Interviewer: The target is the ATP-binding protein of a molybdenum ABC transporter from Betaproteobacteria.

Target sequence: MQINVKTKSQIVCLHGHSGVGKTTILNIIAGIREPHHGLIDIAGRRLFDENEGINIAPQFRDVGYIFQDLRLFSHLSVKDNITFGALKHNNYDAIIDLMDIDELLHKNIRSLSGGESQKVSIARALVKNPKILLIDESFHAIDKQYRDQLFKKLHNHIIKNQIVTILVSHQLSDAKKYSAEIIKIKKEKGVVIGG

Starting minibinder: SRKKLLARENAKRKSERLKRAGKSPNPSLVVALALDYVEELLEELGNAEEVMKEVDEQLAKRPKKEGESNQEYARAMLDIIFSVSGKFLQ

Folding the sequences together gives this model.
Amino acid sequence: MQINVKTKSQIVCLHGHSGVGKTTILNIIAGIREPHHGLIDIAGRRLFDENEGINIAPQFRDVGYIFQDLRLFSHLSVKDNITFGALKHNNYDAIIDLMDIDELLHKNIRSLSGGESQKVSIARALVKNPKILLIDESFHAIDKQYRDQLFKKLHNHIIKNQIVTILVSHQLSDAKKYSAEIIKIKKEKGVVIGG
Amino acid sequence: SRKKLLARENAKRKSERLKRAGKSPNPSLVVALALDYVEELLEELGNAEEVMKEVDEQLAKRPKKEGESNQEYARAMLDIIFSVSGKFLQ
């Protein structure tokens, strides 16, 4: 796959059909999947550059990842899921308050509603204070009433902390809620993000 | 068959890269990405549900030990994930 990601925008939405490769693009940016050719430069951070021989390992990319299917560890409590990757004294208390999940911390993952599980997944991604946030179509499990409130909270947090955010959606309404730069992705072309 | 061979070679390279990454400051992200990667690869090969069920069972048998660091536990989880999935990739 050819990848060319260079962005100055704080919030980018990758828009296109299911199966066009949107999740693959997020996995490439996170460093779990290696592209064949190209460049990834996010806010001046060169994560991958074929010509320069640069390929930053995933753990050094400072990425928080909110997965479509959440990827919570069912053998860990809610608190353990959130804190598993947290460094000491990161924004744990603030993120727990932001997501309104203090009452969930001792629960087993299997007892959570879809909306509760989604909040926990978001908290896990944010608690490390990432520089880059990847969002893979993750908000559909939350009731519509609470979804807009969650989007507002997440958007305010992203802006306040200057987190570069790349979200994947097949619905333009999600991109508009985030005031994102919209990039349409077609299967026959590689990805070019620039601005 | 050629597609399966290429997928196996790609999976092997990525598993080794992710194992090395599990020694680093952000091991929970790496483990979460490894689970996502293994599930996607095995769906293409047609047995992901069975493999992920076995991974979940083996992870449940290995709780974090008292005094074990998050980096050490992440490494143990990665070892389990790739050991189980590796049996199905062969």

Designer: All structures and binding effects here are computed estimates, which experiments would have to confirm.

Interviewer: The first mutant is Ala32Ile, in the binder's second helix, where alanine rests against target Phe67. What happens?

Designer: It is predicted to bind more tightly and becomes the running best. Isoleucine reaches target Arg71 and Phe73 as well as Phe67, probably filling space that alanine leaves empty. The binder also shifts, losing its hydrogen bonds to target Lys128.

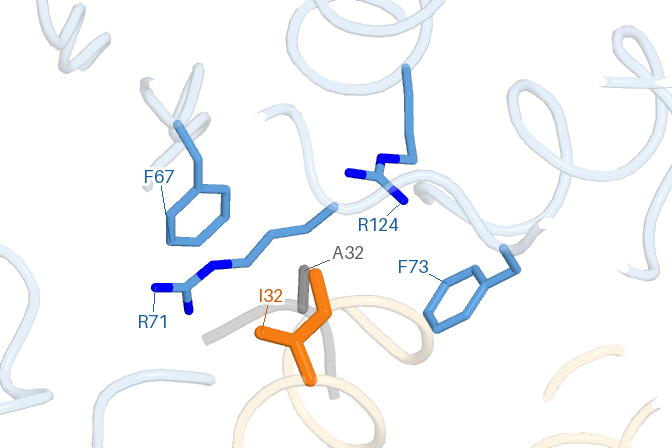
Ala32Ile near target Phe67, Arg71 and Phe73, with the old side chain gray, the new one orange and target residues blue. Only one of the repeated predictions is pictured each time, with dashes for its possible hydrogen bonds; the discussion ignores those that don't recur across predictions.

Interviewer: What about Ser24Arg, Lys64Arg, Asn70Asp and Gln71Arg together? Ser24 touches target Gln59, Lys64 has no lasting contact, Asn70 hydrogen-bonds to the target's Thr83 and Ala86 backbone, and Gln71 meets target Leu87.

Designer: This mutant is predicted to bind far more weakly. No reliable complex emerges, so contacts cannot identify the culprit.

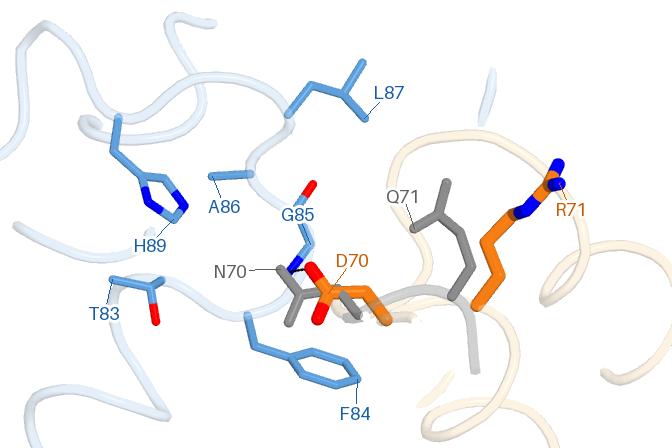
Asn70Asp and Gln71Arg beside target Thr83, Phe84, Ala86 and Leu87.

Interviewer: Asp36, in the second helix, forms a salt bridge with target Arg71. How does Asp36Met fare?

Designer: It is predicted to bind more tightly and is kept. Methionine lies against target Phe67 and Arg71, while binder Glu39 takes over the salt bridge. The likely gain is nonpolar contact without sacrificing the charge pairing.

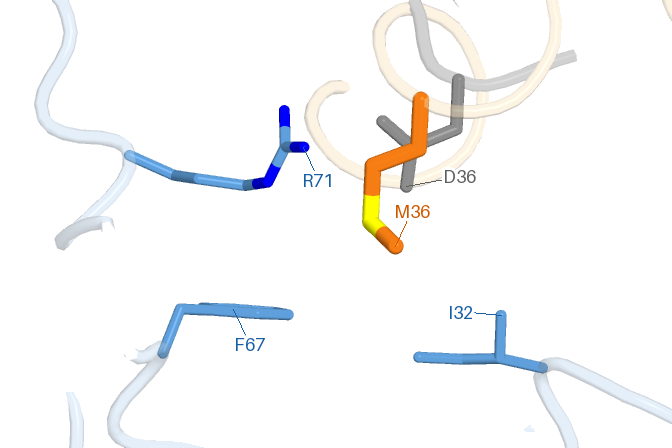
Asp36Met with target Ile32, Phe67 and Arg71.

Interviewer: Next come Lys23Ile, Ser24His, Ile32Gln and Leu59Met. Lys23 and Ser24 graze the target around Gln59 and Phe60, Ile32 sits against target Phe67, Arg71 and Phe73, and Leu59 touches target His75.

Designer: The prediction is much weaker binding. Gln32 keeps those neighbors and hydrogen-bonds to Arg71's backbone, and Met59 adds target Phe73. Burying a polar amide among aromatic rings may be costly, though it isn't tested alone.

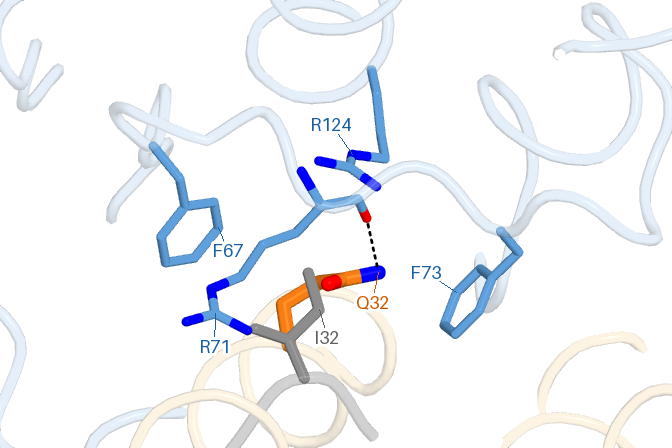
Ile32Gln among target Phe67, Arg71, Phe73 and Arg124.

Interviewer: And Arg17His, Asn26Asp, Asp56Glu and Asn70Asp? Arg17 and Asp56 have no stable contacts. Asn26, in a loop, touches target Lys128 and hydrogen-bonds to Val63's backbone. Asn70, in the fourth helix, lies against target Phe84.

Designer: This combination is predicted to bind more tightly, and all four mutations carry forward. Asp26 forms a salt bridge with target Lys128, Asp70 hydrogen-bonds to target Gly85's backbone, and Glu56 brushes target Ser74. Binder Ser28 also regains its bond to Lys128. Charge pairing plausibly helps, but the credit can't be divided.

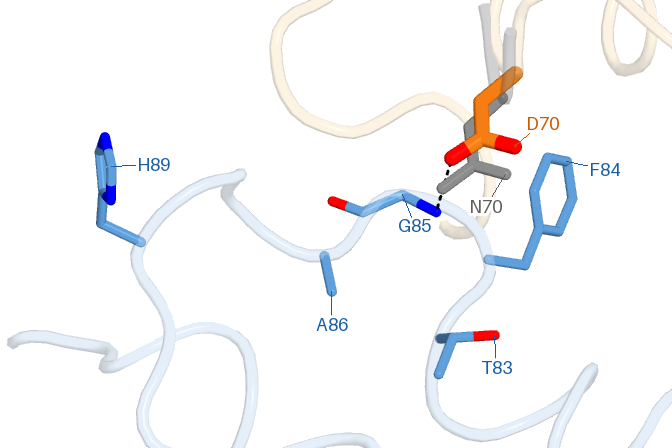
Asn70Asp beside target Thr83, Phe84, Gly85 and Ala86.

Interviewer: Consider Asp26Glu, Pro27Gly, Val31Phe and Asp70Phe. Asp26 pairs with target Lys128, Pro27 and Asp70 meet target Gly85, and Val31 touches target Phe73 and Phe84.

Designer: They are predicted to bind far more weakly, with no dependable placement on the target. The added rings might crowd the interface, or glycine might loosen the helix.

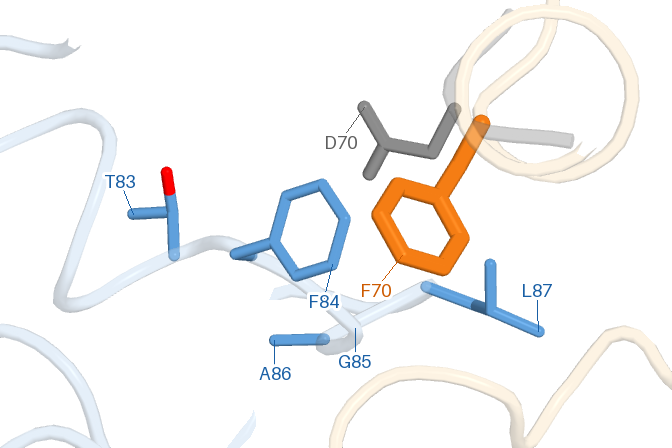
Asp70Phe near target Phe84, Gly85 and Ala86.

Interviewer: What does Ser24Arg do alone? This loop serine only skims target Gln59.

Designer: That mutant is predicted to bind more weakly. Arginine grazes target Gln59 and Phe60 without finding a charged partner, so the contacts offer little explanation.

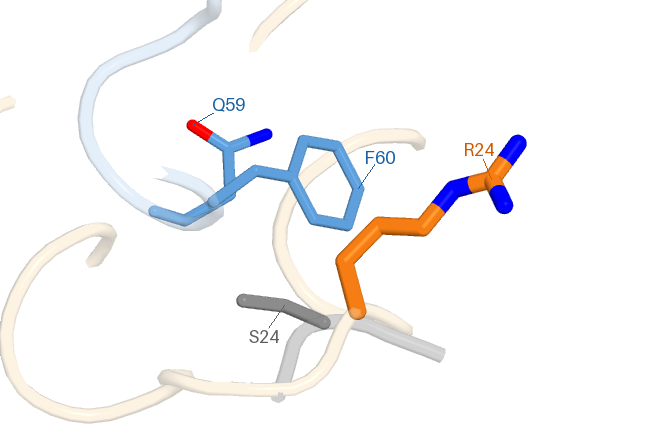
Ser24Arg beside target Gln59 and Phe60.

Interviewer: Ser28, early in the second helix, hydrogen-bonds to target Lys128 and the Phe84 backbone. How about Ser28Ile?

Designer: Weaker binding is predicted. Isoleucine touches target Phe73 and Phe84, but both hydrogen bonds go, and binder Val31 loses Phe84. A small hydroxyl seems more useful here than nonpolar bulk.

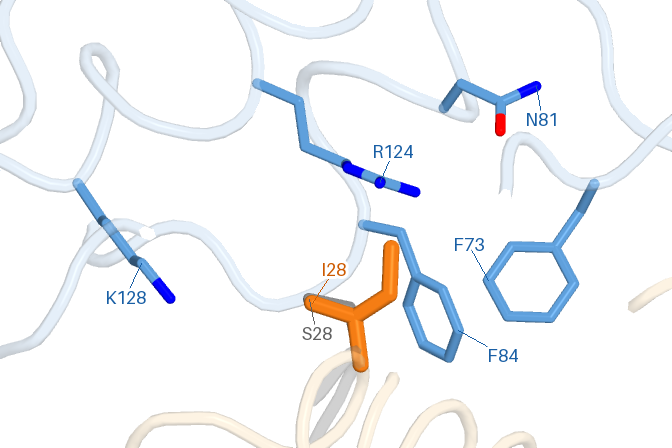
Ser28Ile with target Phe73, Phe84 and Lys128.

Interviewer: Take Ala21Ser, Glu39His, Glu56Asp and Ala74Ile. Ala21 and Glu56 lightly touch target Gln59 and Ser74 respectively, Glu39 pairs with target Arg71, and Ala74 meets target Phe84.

Designer: The set is predicted to bind much more weakly, and its position on the target is uncertain. Removing the charge at 39 or crowding Phe84 could contribute.

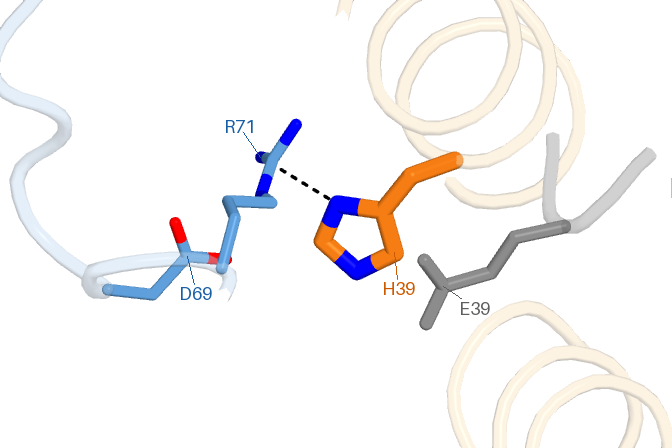
Glu39His near target Asp69 and Arg71.

Interviewer: Pro27 sits at the start of the second helix, against target Gly85. What follows from Pro27Leu?

Designer: It is predicted to bind far more weakly, even though leucine keeps that contact and adds a backbone hydrogen bond to Gly85. Binder Asp26 loses target Gln59, and binder Leu29 trades target Pro58 for Val63. Proline's rigidity may hold this stretch in shape.

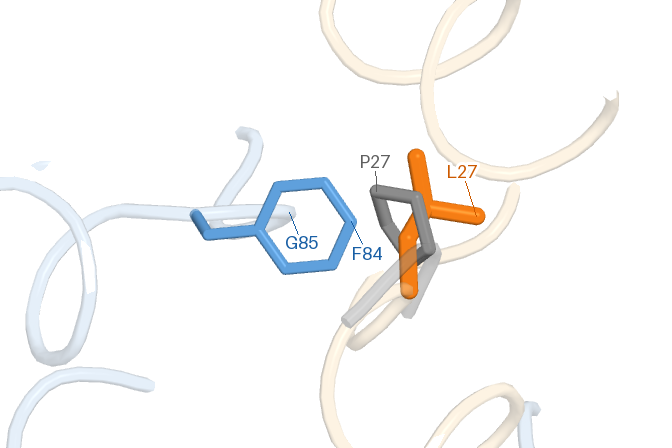
Pro27Leu beside target Phe84 and Gly85.

Interviewer: Now Leu33His, Glu40Tyr, Asp70Asn and Tyr73Phe. Leu33 touches target Ile32 and Pro58, and Glu40 grazes target Arg33. Asp70 hydrogen-bonds to target Gly85, and Tyr73 to target His75.

Designer: Much weaker binding is expected. Tyr40 settles against target Arg33 and Asn70 finds other backbone partners, but Phe73 on the binder lacks the hydroxyl for His75, and binder Ser28 loses its hydrogen bonds. Those losses may matter, as may polar histidine at the nonpolar position 33.

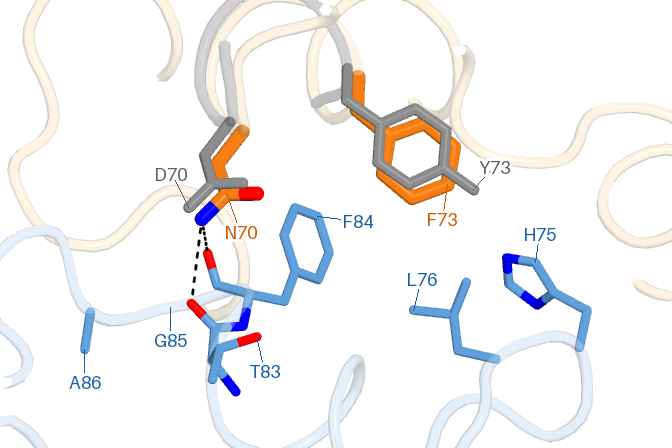
Asp70Asn and Tyr73Phe with target His75, Leu76, Thr83 and Phe84.

Interviewer: What about Glu39Ser by itself, at the salt bridge to target Arg71?

Designer: This one is predicted to bind far more weakly. Serine scarcely reaches Arg71, and binder Asp26 and Val30 lose contacts too. With methionine at 36, the arginine probably depends on Glu39 for its countercharge.

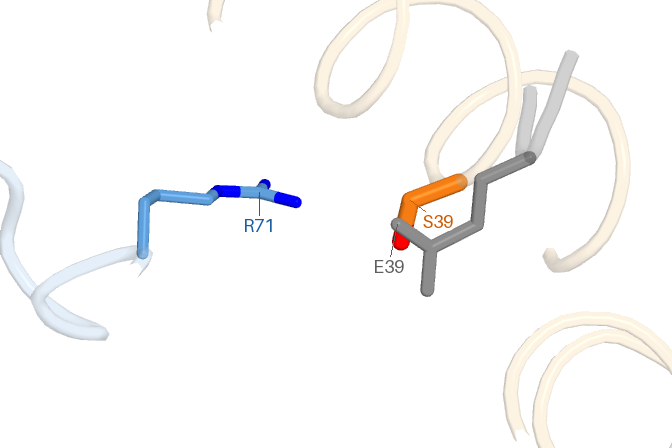
Glu39Ser beside target Arg71.

Interviewer: Then Leu18Tyr, Gly22Leu, Leu29Met and Gly86Leu. Of these binder residues, only Leu29 consistently touches the target, at Pro58.

Designer: The mutant is predicted to bind more tightly and becomes the running best. Met29 just brushes target Gln59, Val63, Tyr65 and Lys128, and the others still make no lasting contact. The interface doesn't explain the gain, though replacing helical glycines might steady the fold.

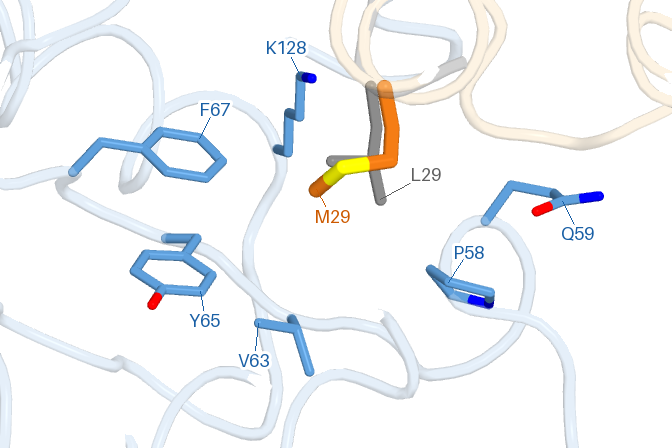
Leu29Met among target Pro58, Gln59, Val63, Tyr65 and Lys128.

Interviewer: How do Ala21Phe, Ser28Leu, Asp70Arg and Met77Val fare? Ala21 skims target Gln59, Ser28 and Asp70 hydrogen-bond to target Lys128 and Gly85 respectively, and Met77 touches target Phe73 and Phe84.

Designer: Together they are predicted to bind much more weakly. Phe21 and Leu28 gain contacts, but both those hydrogen bonds disappear, Val77 falls short of the target, and binder Ile32 loses target Arg71 and Phe73. Disturbed packing around the aromatic rings is a plausible cause.

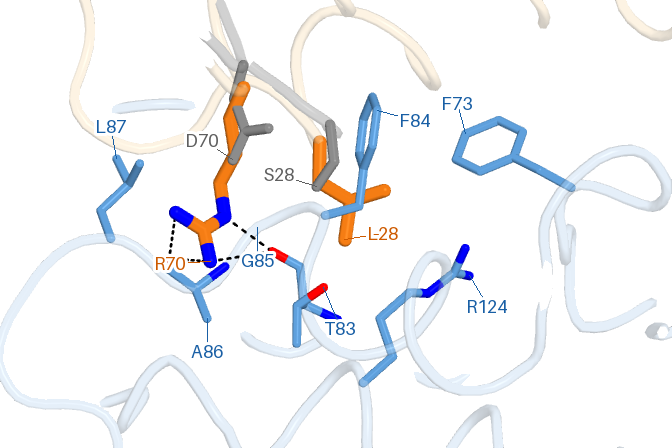
Ser28Leu and Asp70Arg near target Phe73, Phe84, Ala86 and Arg124.

Interviewer: In this running best, Ser24 lies against target Gln59 and Phe60. What does Ser24Arg do here?

Designer: It is predicted to bind far more weakly. Arginine keeps only Phe60, and binder Val31 loses target Phe84. The serine now fits more closely, which may make a long replacement more disruptive.

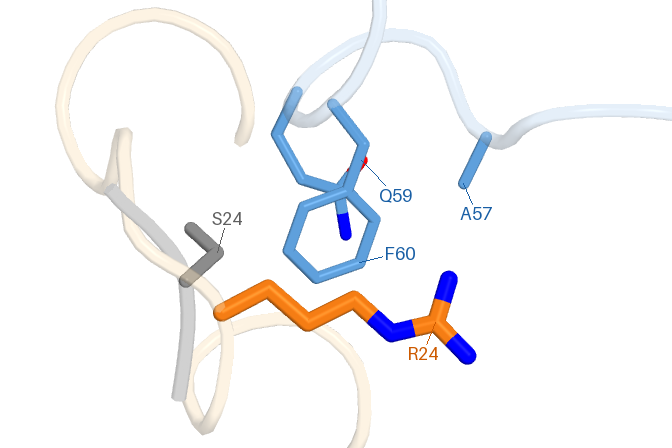
Ser24Arg near target Ala57, Gln59 and Phe60.

Interviewer: And Ala21Glu, Ile32Pro, Leu59Lys and Asp70His? Ala21 grazes target Gln59, Ile32 meets target Phe67, Arg71 and Phe73, Leu59 touches target His75, and Asp70 bonds to target Gly85.

Designer: Far weaker binding is predicted, with no trustworthy bound arrangement. Proline within the helix could distort it, although the other mutations may share the blame.

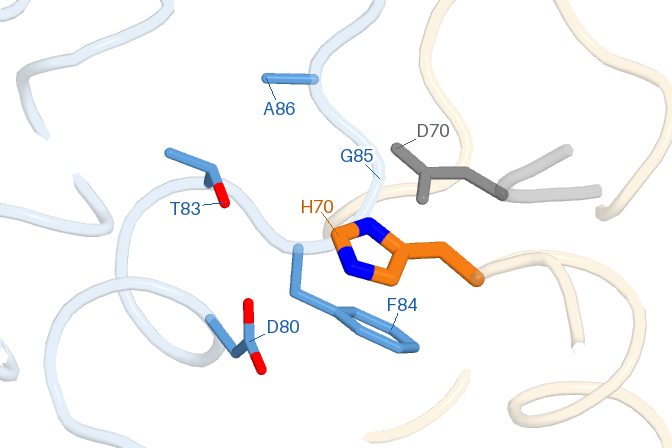
Asp70His beside target Thr83, Phe84, Gly85 and Ala86.

Interviewer: Which design is best overall?

Designer: The one carrying Arg17His, Leu18Tyr, Gly22Leu, Asn26Asp, Leu29Met, Ala32Ile, Asp36Met, Asp56Glu, Asn70Asp and Gly86Leu. It is predicted to bind far more tightly than the start, with a confidently modelled interface.

Final sequence: SRKKLLARENAKRKSEHYKRALKSPDPSMVVILALMYVEELLEELGNAEEVMKEVEEQLAKRPKKEGESDQEYARAMLDIIFSVSLKFLQ

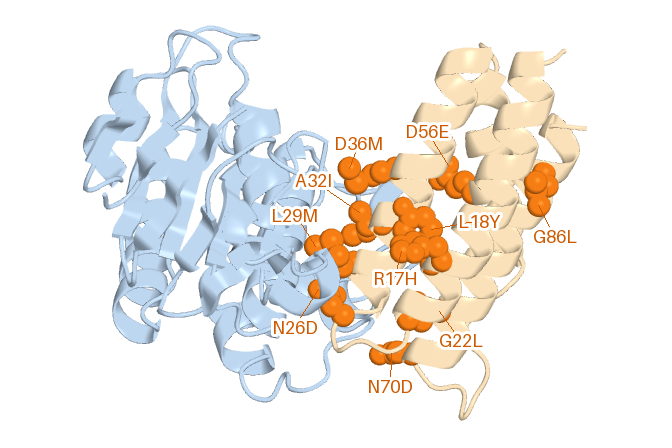
The final complex, with the target pale blue, the binder pale orange and side chains that differ from the start as orange spheres.

Interviewer: So what does this target want from a binder?

Designer: The predictions favor nonpolar side chains over the target's Phe67, Phe73 and Phe84. Binder Ile32 and Met36 have the clearest support, joined in the model by Val31, Leu35, Ala74 and Met77.

Around that patch, they favor acids facing the target's positive residues: Glu39 with Arg71 and, less certainly because they arrive together, Asp26 with Lys128 and Glu56 with Arg110. Binder Ser28, Asp70 and Tyr73 supply hydrogen bonds to target Lys128, Gly85 and His75 respectively.

They also favor keeping a small residue at binder position 24 and proline at 27. The changes to avoid are arginine at 24, nonpolar bulk at 28 and losing the acid at 39. Polar residues or proline at 32 look risky too, though they appear only in combinations.